# Fitting a minibinder to a PadR family regulator

The surface our binder covered mixed exposed hydrophobic side chains and open backbone with a rim of arginines and lysine. It belonged to a PadR family transcriptional regulator from an Acidobacteriota bacterium, possibly just one domain of it.

The target: MARSLLTDFELMILLATLRVGEGAYGVAIAREIERTGGRRVVLGAVYTALDRLERNGLVTSTVGEPTAERGGRAKRIFEVTPVGVRAVRSTQNALVSLWTGLPELKGAPS

The 71-residue starting binder: QEKGFAEMTLEELYDFFKEQFKKAKPDGGPESDMYELFEKFLDRVDSLTDNTSETIEKAFNEVMKEEFGIQ

Predicted starting complex, target first:
């Protein structure tokens, strides 16, 4: 399978999932992207991206523990796989390499 | 109306929810009650295994019916 860089949205999803940590569910991931990135996200796009990332082995999902509330409904919980972590690092490294040393971007975060 | 629930941002969903809450409770109530109900809706969305506009809309209608008995 050919290696490709993550899209900007895929990168944001994976990073947000890592930042949320244990028990990362879809709305929490969406909120984390909005909290840290200052950008609105379409809720369905988050789930579509998570489903695609799961098909590609970059995340896994499980049904979390049932809650006591109304029949014990369980949330779908996402985790970033080791493959997903490596993809994040590869994309970050490529972007940092392209970003670094551009005079037009003086003061850009690193 | 044309934009499905899955095509909305969280802000757009909240704005749509506020409009429906005001219709159901025209005298208003504390904003904390409205926010609490919106959180209940989002919790239900996160319990779905299939997140389409149709399933999210069903979750919204269920929460509104439970709270207000809306037709």
């Amino acid at each position: 399978m050919a290696r490709s860089l993550l899209t900007d949205f895929e990168l944001m999803i994976l990073l947000a999932t890592l930042r949320v940590g244990e028990g990362a569910y879809g709305v929490a991931i969406a909120r984390e992207i909005e909290r840290t990135g200052g950008r609105r996200v379409v809720l369905g796009a988050v789930y579509t991206a998570l489903d695609r990332l799961e098909r590609n082995g970059l995340v896994t999902s499980t049904v979390g523990e049932p809650t006591a509330e109304r029949g014990g409904r369980a949330k779908r919980i996402f985790e970033v796989t080791p493959v997903g972590v490596r993809a994040v690092r590869s994309t970050q490294n490529a972007l940092v390499s392209l970003w670094t040393g551009l005079p037009e971007l003086k003061g850009a975060p690193s | 109306q044309e934009k499905g629930f899955a095509e909305m941002t969280l802000e757009e969903l909240y704005d749509f929810f506020k409009e429906q809450f005001k219709k159901a409770k025209p005298d208003g109530g504390p904003e904390s009650d409205m926010y609490e109900l919106f959180e209940k809706f989002l919790d239900r969305v996160d319990s779905l295994t299939d997140n389409t506009s149709e399933t999210i809309e069903k979750a919204f209608n269920e929460v509104m019916k439970e709270e207000f008995g809306i037709q």

Every structure and change in binding here was computed, with nothing measured at the bench. Each step made swaps in the best design so far, which we call the reference.

## 1. Y35F

We began with Tyr35, in the binder's second helix, which grazed the target's Arg31. With Y35F, binding was likely to be comparable, and the reference stayed. Phenylalanine made no lasting contact, while binder Lys40 met target Arg70. The hydroxyl seemed dispensable.

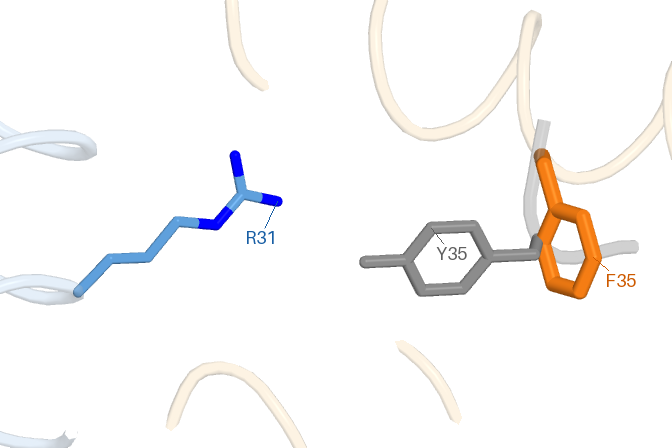
Y35F near Arg31, with the old side chain gray, the new one orange and target residues blue. Here and below, any dashes link polar atoms that lie close in one sampled model; the text counts only contacts that most of the models share.

## 2. E7D and D43E

Binder loop residue Glu7 brushed target Val42, and Asp43, in the second helix, formed a salt bridge with target Lys75. The modelled variant was seemingly a weaker binder, so we dropped it. Both contacts survived, but binder Glu11 stopped packing against target Arg40. Side-chain length may have mattered at either position.

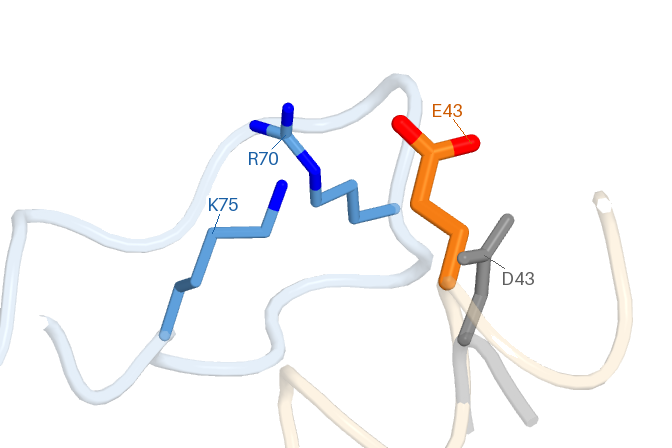
D43E with the target's Arg70 and Lys75.

## 3. N51V

Asn51, in a binder loop, rested against the target's Tyr47. Compared with the reference, N51V showed a predicted gain in affinity and was carried forward. Valine kept that contact, and binder Asp43 gained a salt bridge to target Arg70. A nonpolar side chain probably suited the aromatic ring better than an amide.

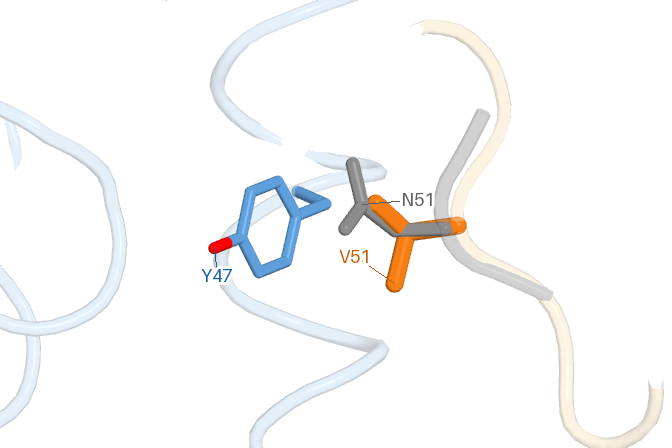
N51V with the target's Tyr47.

## 4. L10R and L42E

Leu10, in the binder's first helix, lay against target Leu43, and Leu42, in the second, against target Val27. With both swaps, binding was likely to be far poorer, and we discarded them. No reliable pose emerged. Charging a hydrophobic patch was probably costly, though neither swap was tested alone.

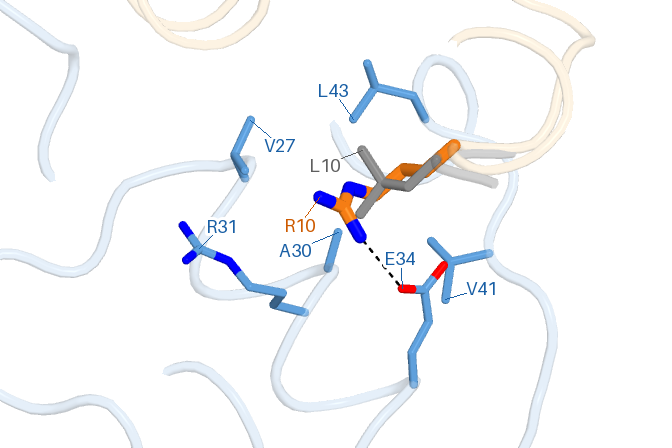
L10R amid the target's Val27, Ala30, Arg31, Glu34, Val41 and Leu43.

## 5. E7Q and E39I

Binder Glu7 skimmed target Val42, while Glu39, in the second helix, paired with target Arg31. The modelled variant looked a much weaker binder and was dropped. Gln7 still skimmed the valine, but Ile39 only grazed Arg31 and Arg70. The missing salt bridge was a plausible cause, although both swaps removed negative charge.

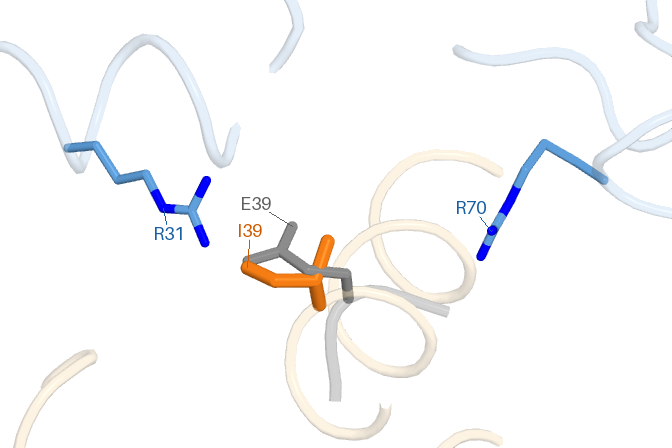
E39I with the target's Arg31 and Arg70.

## 6. D46W

Asp46, in the binder's second helix, nestled against target Tyr25, Val27 and Lys75. It hydrogen-bonded to Tyr47 and the backbone of Gly26 and Val27, while its own backbone bonded to that of Arg76. Against the reference, D46W showed a large predicted loss of affinity and was rejected. The binder could not be placed reliably, probably because a bulky indole could neither fit nor accept those side-chain hydrogen bonds.

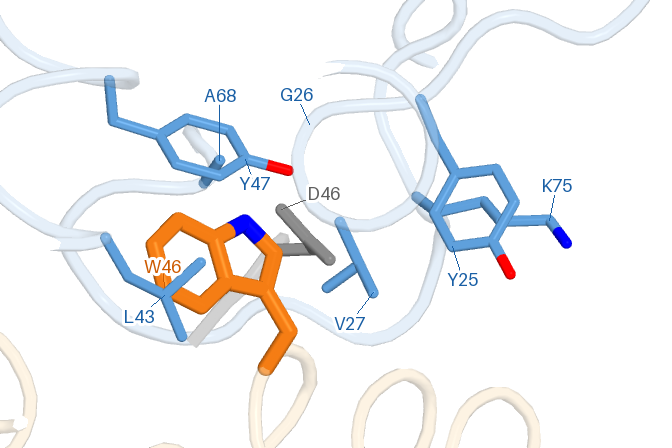
D46W with target residues including Tyr25, Gly26, Val27, Tyr47 and Lys75.

## 7. P30D

Pro30 sat in a binder loop without steady target contact. With P30D, binding was expected to be comparable, so proline stayed. Aspartate found no partner either. The bridge from binder Asp43 to target Arg70 disappeared, suggesting it was not essential.

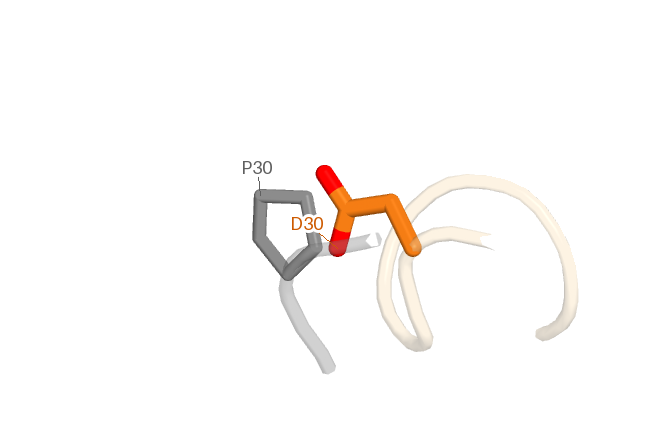
P30D, with no target residue close enough to draw.

## 8. Q1S, E11D and R44Y

The binder's terminal Gln1 had no regular partner, Glu11 in the first helix paired with target Arg40, and Arg44 in the second pressed against target Arg73. The modelled variant was seemingly a stronger binder and became the reference. Ser1 stayed free, Asp11 kept the bridge, and Tyr44 packed on Arg73. Relief of charge repulsion may have helped, but credit belonged to the three together.

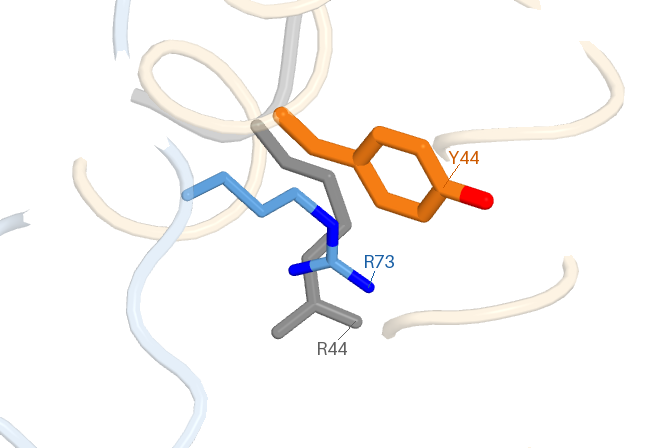
R44Y with the target's Arg73.

## 9. A6L, E39K and D43W

Binder loop residue Ala6 shared a backbone hydrogen bond with target Gly44; Glu39 and Asp43 bridged to target Arg31 and Lys75. Relative to the reference, predicted affinity fell sharply, and we kept none of these swaps.

Leu6 retained its bond and leaned on Gly44, while Lys39 lost contact. Trp43 packed against target Glu69, Arg70 and Lys75 and bonded to Arg73's backbone, but binder Asp46 stopped packing on Lys75. The new contacts perhaps could not repay the lost salt bridges.

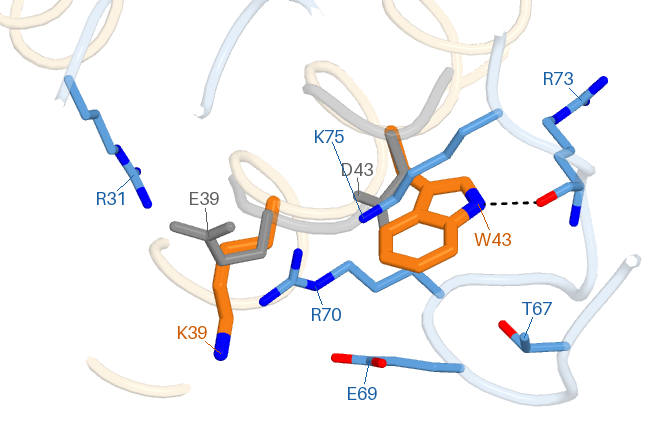
D43W and E39K with target residues including Arg31, Glu69, Arg70, Arg73 and Lys75.

## 10. E7A, L10A and D46E

Binder Glu7 brushed target Val42, Leu10 lay on target Leu43, and Asp46 held its hydrogen-bond network. With these swaps, binding was likely to be far poorer, and the reference stood. No dependable pose appeared. Alanine may have left a gap at position 10, or glutamate overreached at 46.

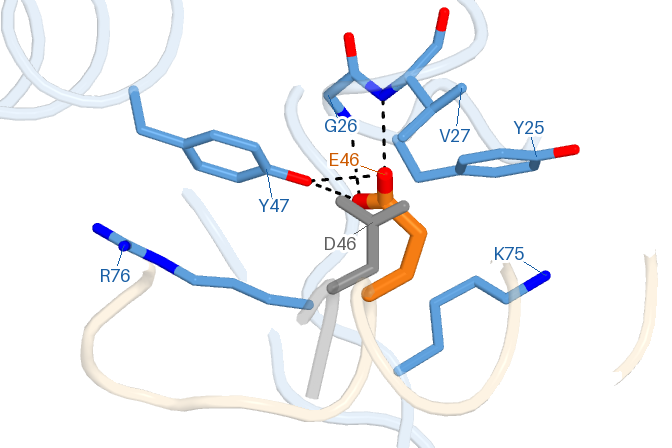
D46E with the target's Tyr25, Gly26, Val27, Tyr47, Lys75 and Arg76.

## 11. T9I and Y44E

Thr9, just before the binder's first helix, lay along target Arg40, Val41 and Val42; Tyr44 rested on target Arg73. The modelled variant appeared a much weaker binder and was discarded. Its placement was uncertain, leaving no contacts to explain why. Threonine may have capped the helix, or glutamate may have packed poorly despite its complementary charge.

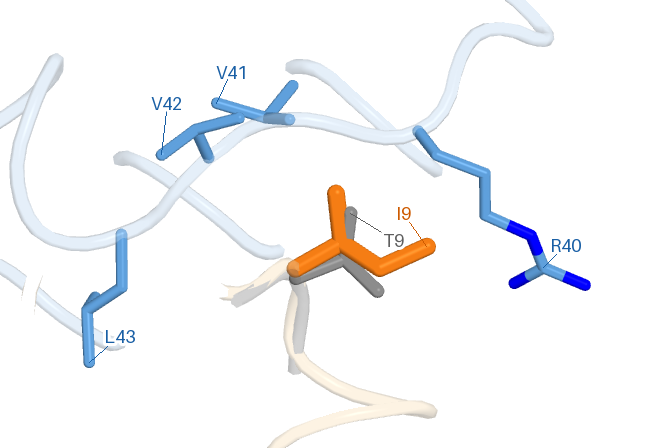
T9I with the target's Arg40, Val41, Val42 and Leu43.

## 12. F5L and T49P

Both positions lay in binder loops: Phe5 had no steady partner, and Thr49 grazed target Arg76. Compared with the reference, the pair showed a predicted gain in affinity and was adopted. Leu5 remained unengaged, while Pro49's backbone hydrogen-bonded to Arg76. Proline may have stiffened the loop favorably, though F5L could also have contributed.

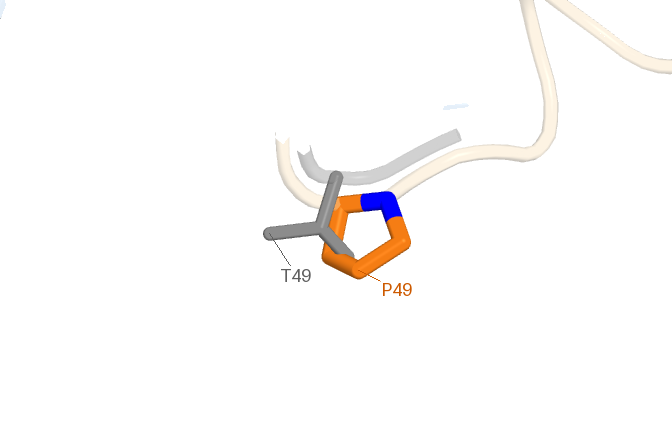
T49P, with no target residue near enough to draw.

## 13. I56M

Ile56, in the binder's third helix, made no sustained target contact. With I56M, binding was likely to be similar, so isoleucine remained. Methionine just reached target Leu43, apparently too lightly to matter.

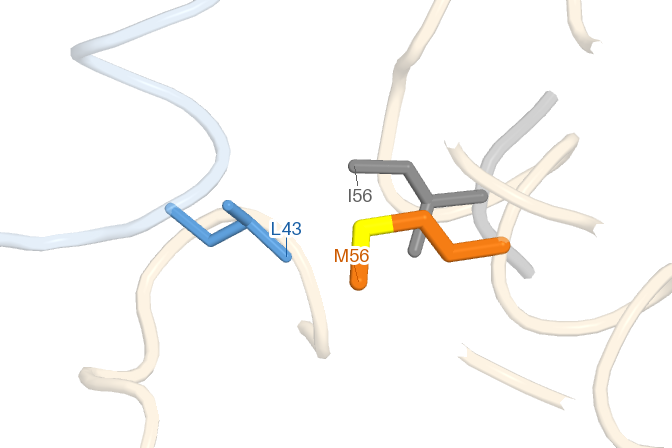
I56M with the target's Leu43.

## 14. L10M and E66P

Binder Leu10 packed against target Leu43, and Glu66, in the third helix, skimmed target Arg73. The modelled variant was seemingly a weaker binder and was set aside. Met10 touched both Leu43 and Arg31, Pro66 lost contact, and binder Thr9 slipped off target Val42. Methionine may have disturbed its neighbor, or proline its helix.

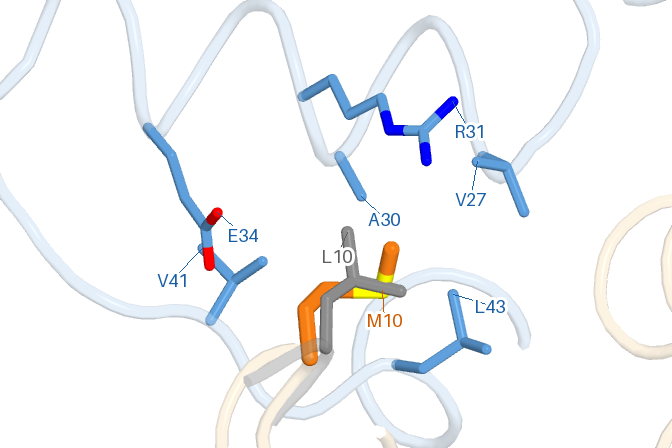
L10M amid the target's Val27, Ala30, Arg31, Glu34, Val41 and Leu43.

## 15. S32A

Ser32, in the binder's second helix, had no regular target partner. Against the reference, S32A showed essentially unchanged predicted affinity and was not kept. Alanine also stayed clear. Binder Glu39 and Lys40 now packed against target Arg70, with no evident benefit.

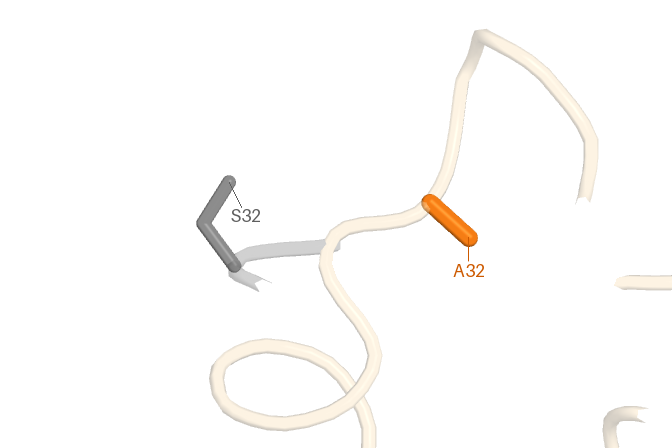
S32A, with the old binder laid onto the new pose and no target residue close enough to draw.

## 16. A6L, D11W and L42I

Binder Ala6 bonded to target Gly44's backbone, Asp11 paired with target Arg40, and Leu42 lay on target Val27. With all three swaps, binding was expected to be far poorer, and we dropped them.

Leu6 kept its bond and packed on Gly44, and Ile42 still met Val27, but Trp11 only grazed Arg40. The pose shifted, separating binder Leu13 from target Leu43 and binder Asp50 from the like-charged target Asp51. Losing the salt bridge or crowding Gly44 could have been responsible.

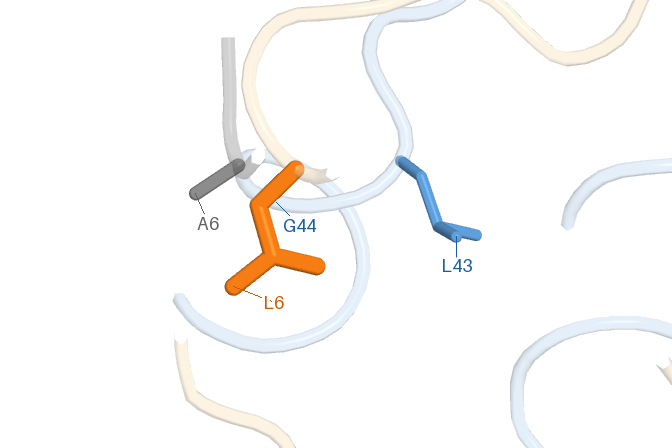
A6L with the target's Leu43 and Gly44.

## 17. E36S

Glu36, in the binder's second helix, lacked steady target contact. The modelled E36S variant seemed no different as a binder, and the reference held. Serine was equally unengaged, suggesting this charge contributed little.

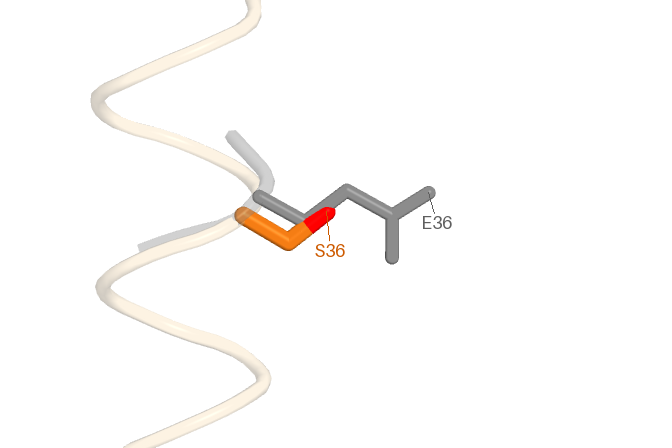
E36S, with no target residue within drawing range.

## 18. L13I

Leu13, in the binder's first helix, rested on target Leu43. Compared with the reference, L13I showed about the same predicted affinity, so leucine stayed. Isoleucine preserved the contact; either hydrophobic shape apparently served.

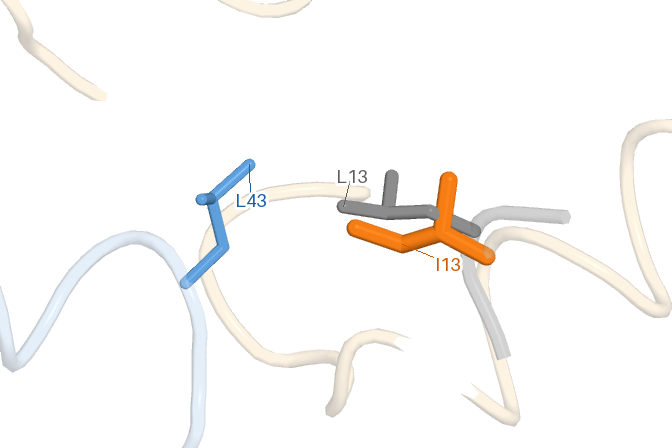
L13I with the target's Leu43.

## 19. D46N

Binder Asp46 sat against target Tyr25, Gly26, Val27 and Lys75, hydrogen-bonding to Gly26, Val27, Tyr47 and Arg76. With D46N, binding was likely to be far poorer, and aspartate stayed.

Asparagine kept most contacts but lost both packing and hydrogen bonding with Gly26. Since size hardly changed, the site probably needed a charged carboxylate, with both oxygens able to accept hydrogen bonds.

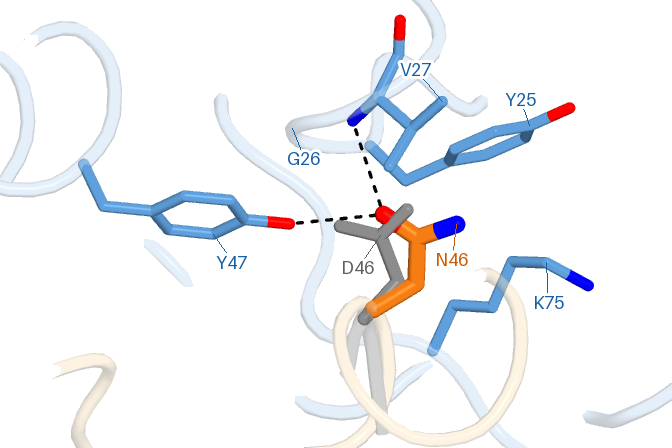
D46N with the target's Tyr25, Gly26, Val27, Tyr47 and Lys75.

## What the target wanted

The best design came from step 12 and carried Q1S, F5L, E11D, R44Y, T49P and N51V. It was predicted to bind far better than the start, with a confidently modelled interface.

Its sequence: SEKGLAEMTLDELYDFFKEQFKKAKPDGGPESDMYELFEKFLDYVDSLPDVTSETIEKAFNEVMKEEFGIQ

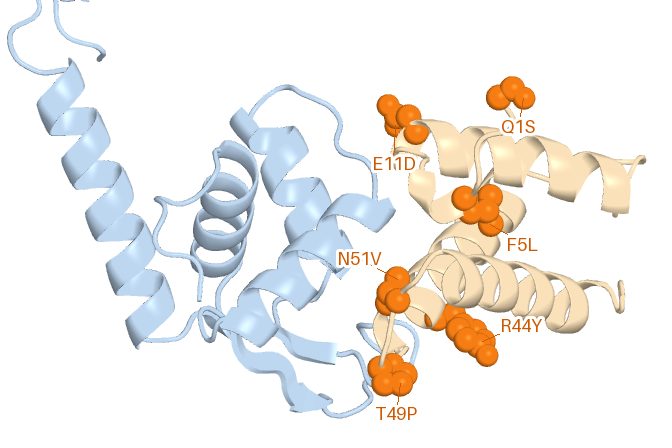
The final complex, with the target pale blue, the binder pale orange and side chains differing from the start as orange spheres.

Most clearly, the predictions favored aspartate at binder position 46, facing the target's Gly26 and Val27 backbone. They also favored hydrophobic cover: Leu10 and either leucine or isoleucine at 13 on target Leu43, Leu42 on target Val27, and Val51 on target Tyr47.

Around these, the preferred designs placed acids at binder positions 11, 39 and 43, opposite target Arg40, Arg31 and Lys75. They kept Thr9 and the backbone bonds from binder Ala6 and Met8 to target Gly44 and Leu43, and added Tyr44 against target Arg73 and Pro49 by target Arg76. Much of this evidence came from combined swaps, leaving individual contributions uncertain.

The predictions argued against replacing Asp46, charging the hydrophobic patch, or trading salt bridges for bulk. Lone swaps outside the main contacts made little difference.